Ranking nanobody mutants against a GIY-YIG nuclease family protein

Target, a GIY-YIG nuclease family protein from Bacteroidota: MTYKTYILFSPSKNRFYIGSTSDELSQRIRRHNTNHKGFTGNNADWILMYYEQFSTKKEALDRERQIKAWKSKVKILALINKLS

Starting nanobody: EVQLVESGGGVVQPGGSLRLSCAASGFTIINIMMYWYRQAAGIERELIASIAFGDVANYVDSVKGRFTISRDNSENTMYLQMNSLRAEDTGLYYCAKLNIRVDPETDYIYNNTYWGQGTLVTVSS

Structure prediction before any mutation:
Amino acid sequence: MTYKTYILFSPSKNRFYIGSTSDELSQRIRRHNTNHKGFTGNNADWILMYYEQFSTKKEALDRERQIKAWKSKVKILALINKLS
Amino acid sequence: EVQLVESGGGVVQPGGSLRLSCAASGFTIINIMMYWYRQAAGIERELIASIAFGDVANYVDSVKGRFTISRDNSENTMYLQMNSLRAEDTGLYYCAKLNIRVDPETDYIYNNTYWGQGTLVTVSS
Repeated sequence: MTYKTYILFSPSKNRFYIGSTSDELSQRIRRHNTNHKGFTGNNADWILMYYEQFSTKKEALDRERQIKAWKSKVKILALINKLS
Repeated sequence: EVQLVESGGGVVQPGGSLRLSCAASGFTIINIMMYWYRQAAGIERELIASIAFGDVANYVDSVKGRFTISRDNSENTMYLQMNSLRAEDTGLYYCAKLNIRVDPETDYIYNNTYWGQGTLVTVSS
């Protein structure tokens, strides 16, 4: 079983989201896009931008906390772009 | 500058197959997040598939199991293989690349999407 730390972006919300999961990423992203709030019932537009894999849950959670602790969109984007 | 050029659309009977191509220029597609959208008449464009780092693919439920996104990095081209086509798949198909930058002074995000011109897919008997 692998654990992932991932970064999503919503163009409509103009925001990043950082999370971790043991699920398939496609299933996790689908849940993010169907767990919206609003009386219109519109799905969200979260798009996978980046992920890392780990062998333990602790490693993935620690990485998630590390990225969140940056409190810097510049650093998040730099991480996303480092692999391109 | 960035250009995306779609091709491979056409008229096909229900149950048929098409392969769409998206030729990219102005950047290399390797490990870049890229997307397929479609637009039926009178409706907003909808995201249908994406391909990410390591060629991880994601699909909306309506196309899952029927469509396959892929890319050929040597040709700088992304593909959408569409099988078991249905009338509701009719529409204009766009490939897309999301551009994000952050102002280092304000930490504000600017995002825009580069689009191709689209390629038309018509599913009719």

The site spans target strands carrying Phe9, Asn14, Phe16 and Ile47 through Tyr51, helices carrying Arg30, Lys73, Val74 and Leu77, and loop residues such as Pro11. Each chain is numbered sequentially, without an antibody numbering scheme. All structures and binding effects described here, however plausible, are predictions rather than measurements.

Each mutant is made from and compared with the reference, the best design so far, which is initially the starting nanobody. Replacements are always in the binder.

(1) Problem: How does V102D, in CDR3, fare? Solution: It ranks far worse. Val102 rests against target Lys73, Val74 and Leu77. Aspartate forms a salt bridge with Lys73 but loses Val74. The new ion pair probably cannot repay the cost of putting a charge into a largely hydrophobic patch.

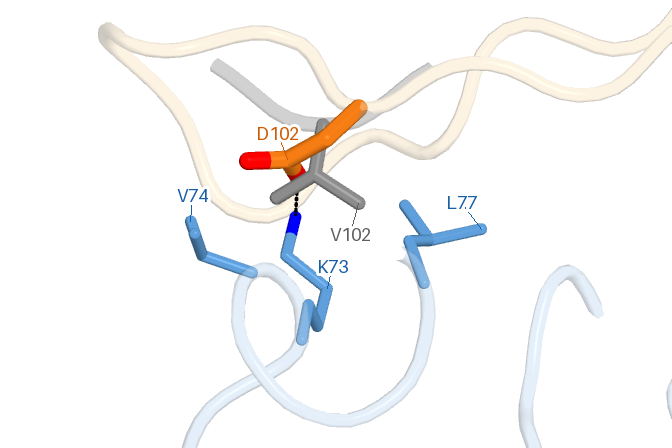
V102D, with the old side chain in gray, the new one in orange, and target Lys73, Val74 and Leu77 in blue. The close-ups each come from a single predicted structure, whose polar contacts are dashed; the discussion ignores those that don't recur across predictions.

(2) Problem: What does Y108I do in CDR3? Solution: The mutant ranks about the same, so the reference stays. Tyr108 only grazes target Asn14, and isoleucine makes no lasting contact, suggesting that the aromatic ring contributes little.

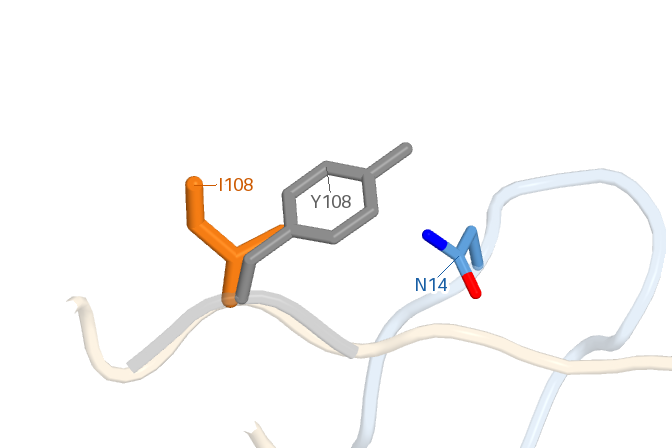
Y108I beside target Asn14.

(3) Problem: Where does the CDR3 replacement D107A rank? Solution: It is roughly level with the reference and is not kept. Asp107 forms a salt bridge with target Lys73 and hydrogen bonds to the backbone of Lys73 and Val74. Alanine offers only a hydrogen bond from its own backbone to Lys73. Well connected as it looks, the carboxylate seems dispensable, perhaps because water serves these polar groups nearly as well.

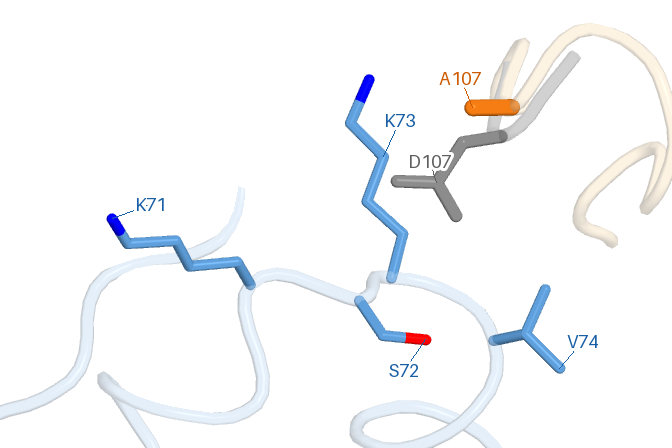
D107A with target Lys71, Ser72, Lys73 and Val74.

(4) Problem: What follows from I100W+N111W, both in CDR3? Solution: This pair ranks far worse. Ile100 sits among target Phe9, Phe16, Met49 and Leu77, while binder Asn111 hydrogen bonds to target Asn14 and the backbone of Pro11. The mutant cannot be placed reliably on the target. Crowding by the large rings is plausible, but neither can be blamed individually.

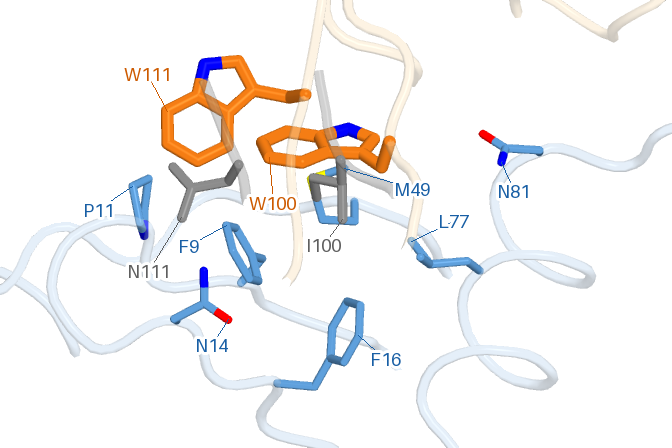
I100W+N111W with target residues including Phe9, Pro11, Asn14, Phe16, Met49 and Leu77.

(5) Problem: How does D103G, in CDR3, compare with the reference? Solution: It ranks far worse. Asp103 merely brushes target Val74, yet the glycine mutant has no dependable predicted binding arrangement. The contacts do not explain this; glycine may make the loop too flexible.

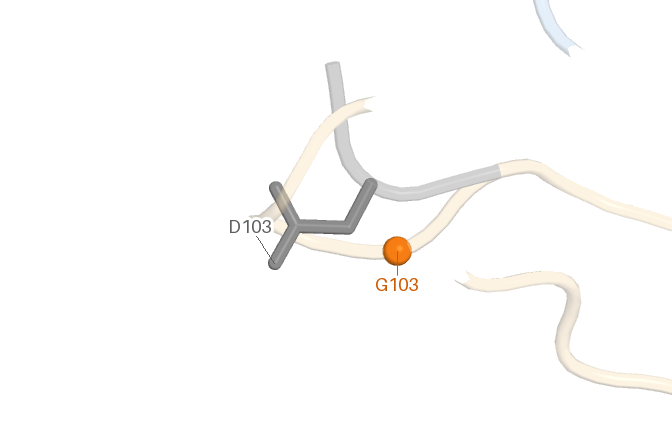
D103G, with no target residue near enough to be drawn.

(6) Problem: What is the effect of I30K in CDR1? Solution: The ranking hardly moves, and the reference stands. Neither isoleucine nor lysine holds a steady contact with the target, which probably explains why the added charge is tolerated.

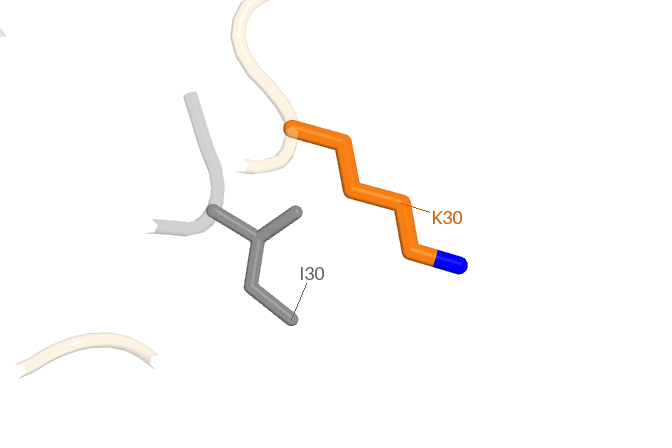
I30K, with no target residue within drawing distance.

(7) Problem: How does M33L+Y108N, spanning CDR1 and CDR3, rank? Solution: It comes out about even and is not carried forward. Met33 lies against target Met49, and leucine touches both Met49 and Ile47, apparently a comparable hydrophobic fit. Binder Asn108 gives up only the tyrosine's marginal contact with target Asn14.

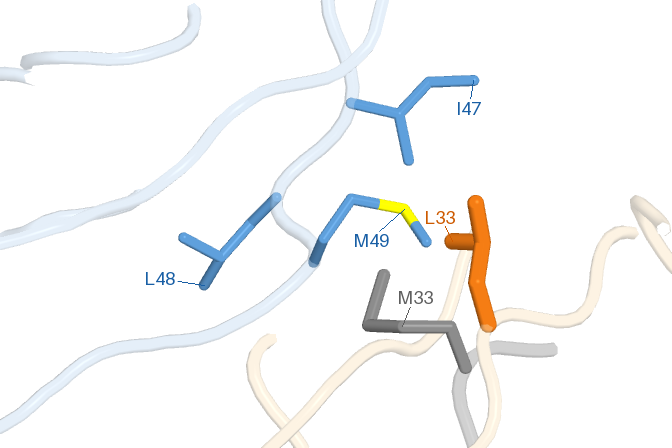
M33L beside target Ile47, Leu48 and Met49.

(8) Problem: What happens with I100L+V102A in CDR3? Solution: The mutant ranks far worse. Leu100 keeps target Phe9, Met49 and Leu77 but loses Phe16, and Ala102 reaches only target Val74, letting go of Lys73 and Leu77. Binder Leu98 and Asn111 also part from target Phe9. Thinner hydrophobic packing is the likely cause, though each replacement's share is unknown.

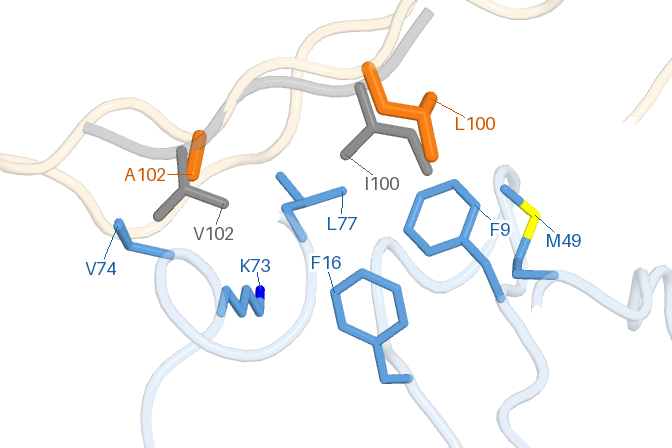
I100L+V102A with target Phe9, Phe16, Met49, Lys73, Val74 and Leu77.

(9) Problem: Where does I32K+I100L, in CDR1 and CDR3, stand? Solution: It ranks worse. Ile32 has no stable contact, lysine just reaches target Leu83, and Leu100 keeps the isoleucine's partners. The binder shifts, however, gaining contacts with target Leu48 and Tyr51 while its Leu98 leaves target Phe9 and Pro11. That movement may account for the decline, and either replacement could cause it.

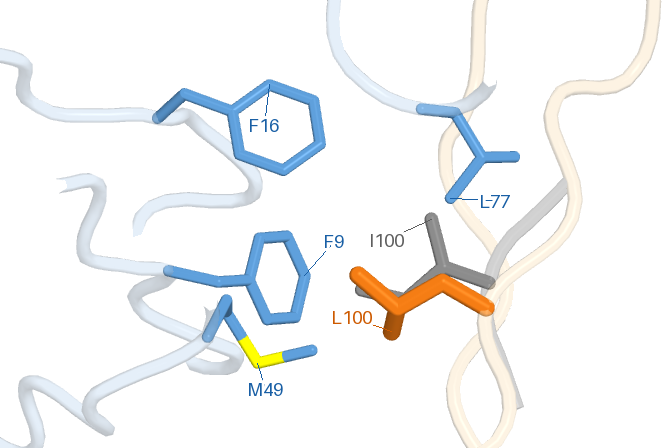
I100L among target Phe9, Phe16, Met49 and Leu77.

(10) Problem: How does M33A fare in CDR1? Solution: It ranks better and becomes the reference. Methionine presses against target Met49, whereas alanine only skims Ile47, Leu48 and Met49. New contacts appear in CDR2, where binder Ala52, Phe53 and Val56 meet target Leu48, Tyr50 and Leu25, respectively. A smaller side chain seems to let the neighbouring loop settle closer.

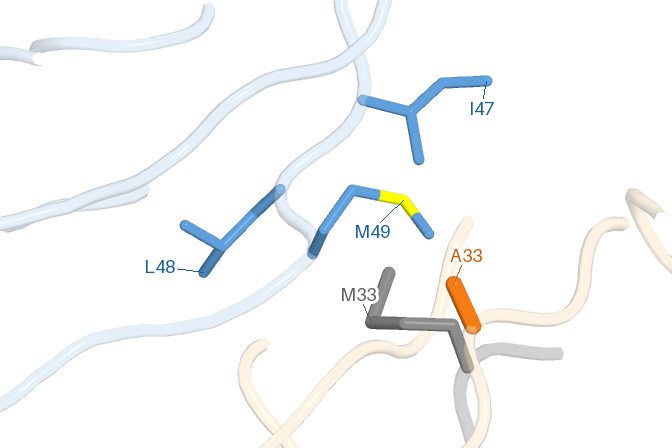
M33A beside target Ile47, Leu48 and Met49.

(11) Problem: What does A33R do at the same position? Solution: It ranks far worse than the Ala33 reference. Where alanine makes only light contact, arginine lies against target Met49 and hydrogen bonds to its backbone. Meanwhile binder Ala52 loses target Leu48, and binder Phe53 loses target Tyr50 and Tyr51. The long, charged side chain probably props CDR2 away from this hydrophobic strand.

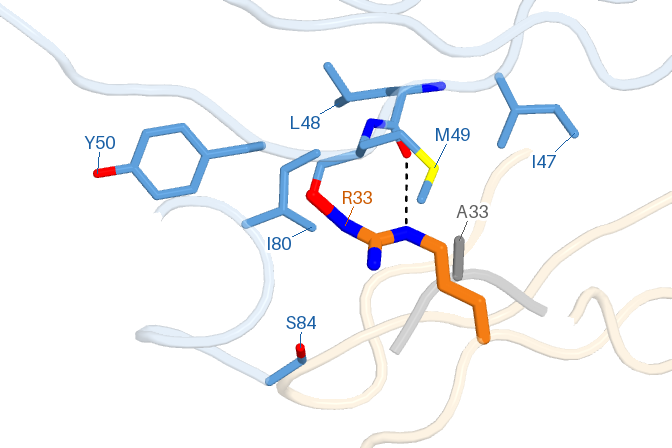
A33R with target Ile47 through Tyr50, Ile80 and Ser84.

(12) Problem: What is the outcome of D107N+N111R in CDR3? Solution: The pair ranks far worse. Asn107 still touches target Lys73 but lacks the salt bridge and the contacts with Ser72 and Val74. Arg111 keeps the asparagine's partners and adds packing against target Asn14, while binder Ile100 loses target Phe16. The earlier tolerance of D107A casts suspicion on the bulky, positive arginine, although no mutant tests it alone.

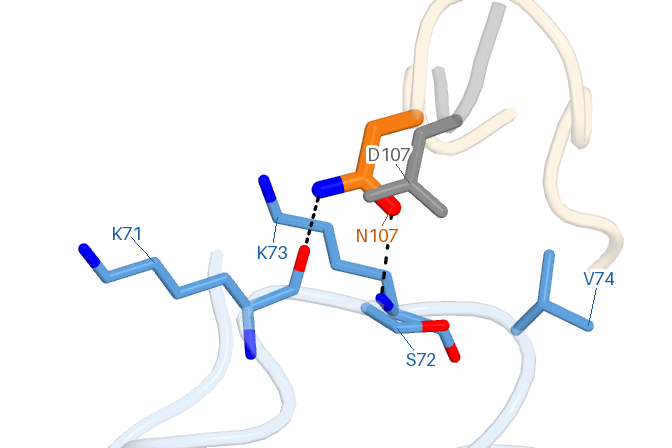
D107N with target Lys71, Ser72, Lys73 and Val74.

(13) Problem: Where does V102L, in CDR3, rank? Solution: It ranks far worse. Leucine touches target Lys73, Val74 and Leu77 just as valine does, but binder Ile100 loses target Phe16, and binder Asp107 loses target Ser72 and alters its hydrogen bonding to Lys73. The longer side chain may displace its neighbours, suggesting that shape matters here as well as hydrophobicity.

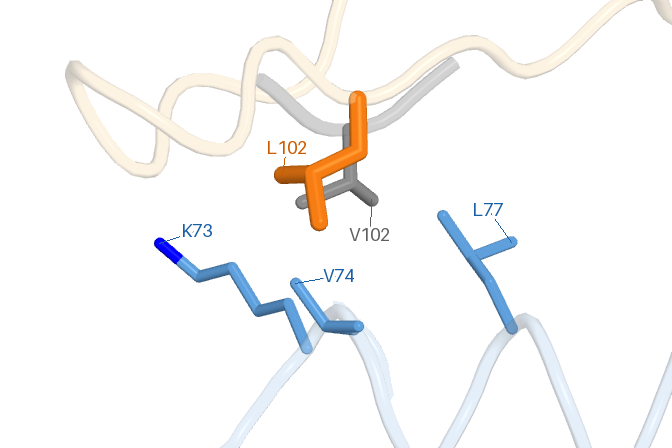
V102L against target Lys73, Val74 and Leu77.

(14) Problem: What follows from I30R+A52G, in CDR1 and CDR2? Solution: The mutant ranks better, and both replacements join M33A in the reference. Binder position 30 has no steady contact before or after. Ala52 leans on target Leu48, whereas glycine scarcely meets Ile47 and Leu48. Binder Phe53 now forms a backbone-to-backbone hydrogen bond with target Leu48, and binder Ala33 and Ser50 settle against target Ile47, though binder Asn58 loses target Ser26. Removing the methyl group plausibly lets the backbones approach, but A52G is not tested alone.

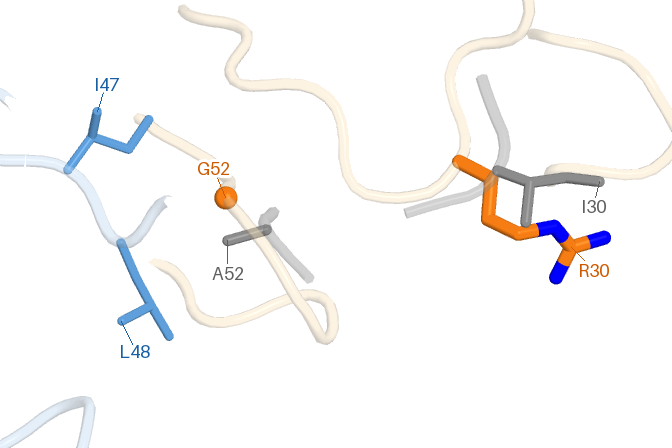
I30R+A52G, with target Ile47 and Leu48.

(15) Problem: How does the CDR3 pair V102I+I109Q compare? Solution: It ranks far worse. Ile102 retains the valine's partners. Ile109 lies against target Phe9, Asn14, Phe16 and Lys73, whereas glutamine hydrogen bonds to Asn14 and Lys73 and abandons both rings. The salt bridge from binder Asp107 to target Lys73 also disappears. Lost hydrophobic cover is a reasonable explanation, but extra bulk at 102 may matter too, given V102L.

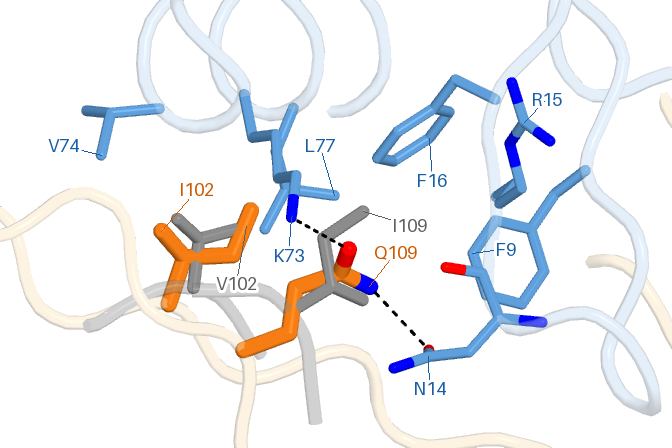
V102I+I109Q with target residues including Phe9, Asn14, Phe16, Lys73, Val74 and Leu77.

(16) Problem: What does I100L+V102A do in CDR3 of the present reference? Solution: Here it ranks worse. Leu100 trades target Met49 for Phe16, and Ala102 again keeps only target Val74. Binder Asp107 loses its salt bridge, and binder Asn111 loses target Phe9 and its hydrogen bond to Pro11. The replacements carried forward do not appear to make up for a looser CDR3 fit.

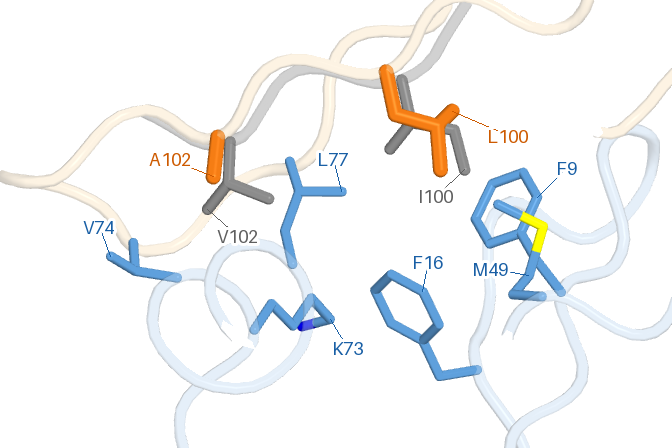
I100L+V102A among target Phe9, Phe16, Met49, Lys73, Val74 and Leu77.

(17) Problem: How does N58Q+D103Y, in CDR2 and CDR3, fare? Solution: It ranks about the same and is not adopted. Gln58 preserves the asparagine's contacts with target Ile29 and Arg30 and adds hydrogen bonds to the target backbone at Ser26 and Arg30. Binder Asp61 gains a salt bridge with target Lys37, yet no net benefit emerges. Tyr103, like aspartate, only brushes target Val74, hinting that the D103G result reflects flexibility more than lost charge.

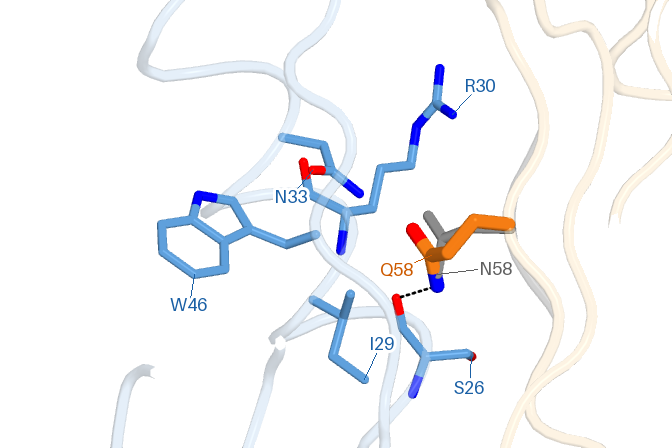
N58Q with target Ser26, Ile29, Arg30, Asn33 and Trp46.

(18) Problem: What is the effect of Y35E+A57V, in CDR1 and CDR2? Solution: The ranking is essentially unchanged, and the reference stays. Glu35 contacts target Ile47 as tyrosine does. Val57 makes a backbone hydrogen bond to target Ser26, which alanine hardly reaches. However, binder Ala33 and Ser50 leave target Ile47, and binder Phe53 loses its hydrogen bond to target Leu48, so gains and losses may cancel.

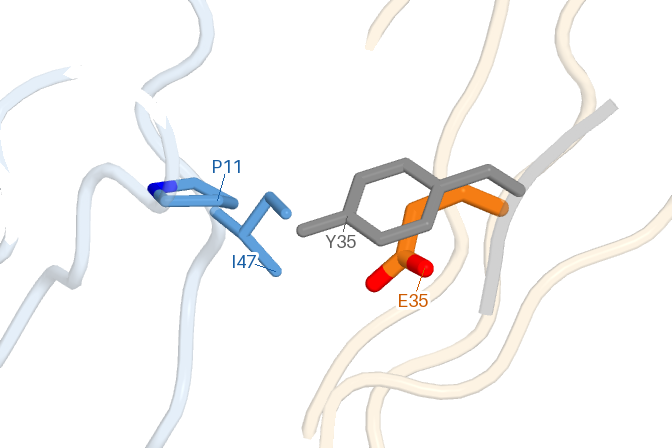
Y35E beside target Pro11 and Ile47.

The best design overall is mutant 14, which carries I30R+M33A+A52G, ranks far better than the start and has a confidently predicted interface.

Its sequence: EVQLVESGGGVVQPGGSLRLSCAASGFTIRNIAMYWYRQAAGIERELIASIGFGDVANYVDSVKGRFTISRDNSENTMYLQMNSLRAEDTGLYYCAKLNIRVDPETDYIYNNTYWGQGTLVTVSS

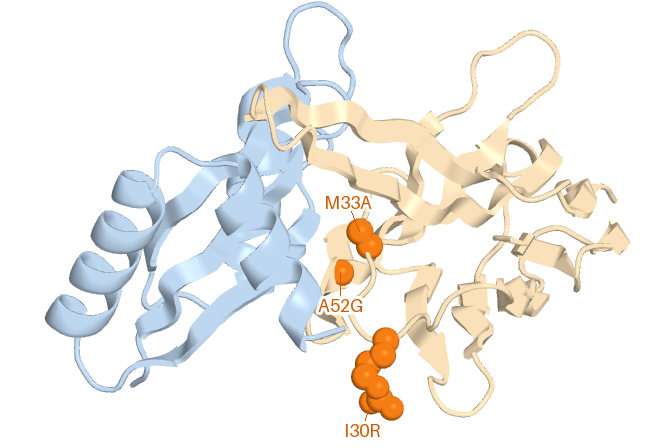
The whole final complex, with the target in pale blue, the binder in pale orange and the side chains that differ from the start as orange spheres.

Against this target, the predictions favor a closely fitted, hydrophobic CDR3. Binder Leu98, Ile100 and Ile109 gather around target Phe9, binder Val102 fits against target Lys73, Val74 and Leu77, and the compact, polar binder Asn111 hydrogen bonds to target Pro11 and Asn14. The case for valine at 102 is the most direct, since both aspartate and leucine rank far worse alone. The preferences for Ile100, Ile109 and Asn111 rest on paired replacements.

Along the target strand from Ile47 to Tyr51, the predictions favor small binder residues: alanine at 33 and probably glycine at 52. These appear to make room for binder Phe53 to lie along the strand and bond to its backbone. Nearby, binder Asn58, Tyr59 and Asp61 engage target Arg30. Binder positions 30 and 108 look permissive, and 107 accepts alanine.

For predicted binding, the things to avoid are arginine at binder position 33, glycine at 103, and changes of size, shape or polarity among the tightly packed CDR3 residues, even when they offer a new hydrogen bond or salt bridge.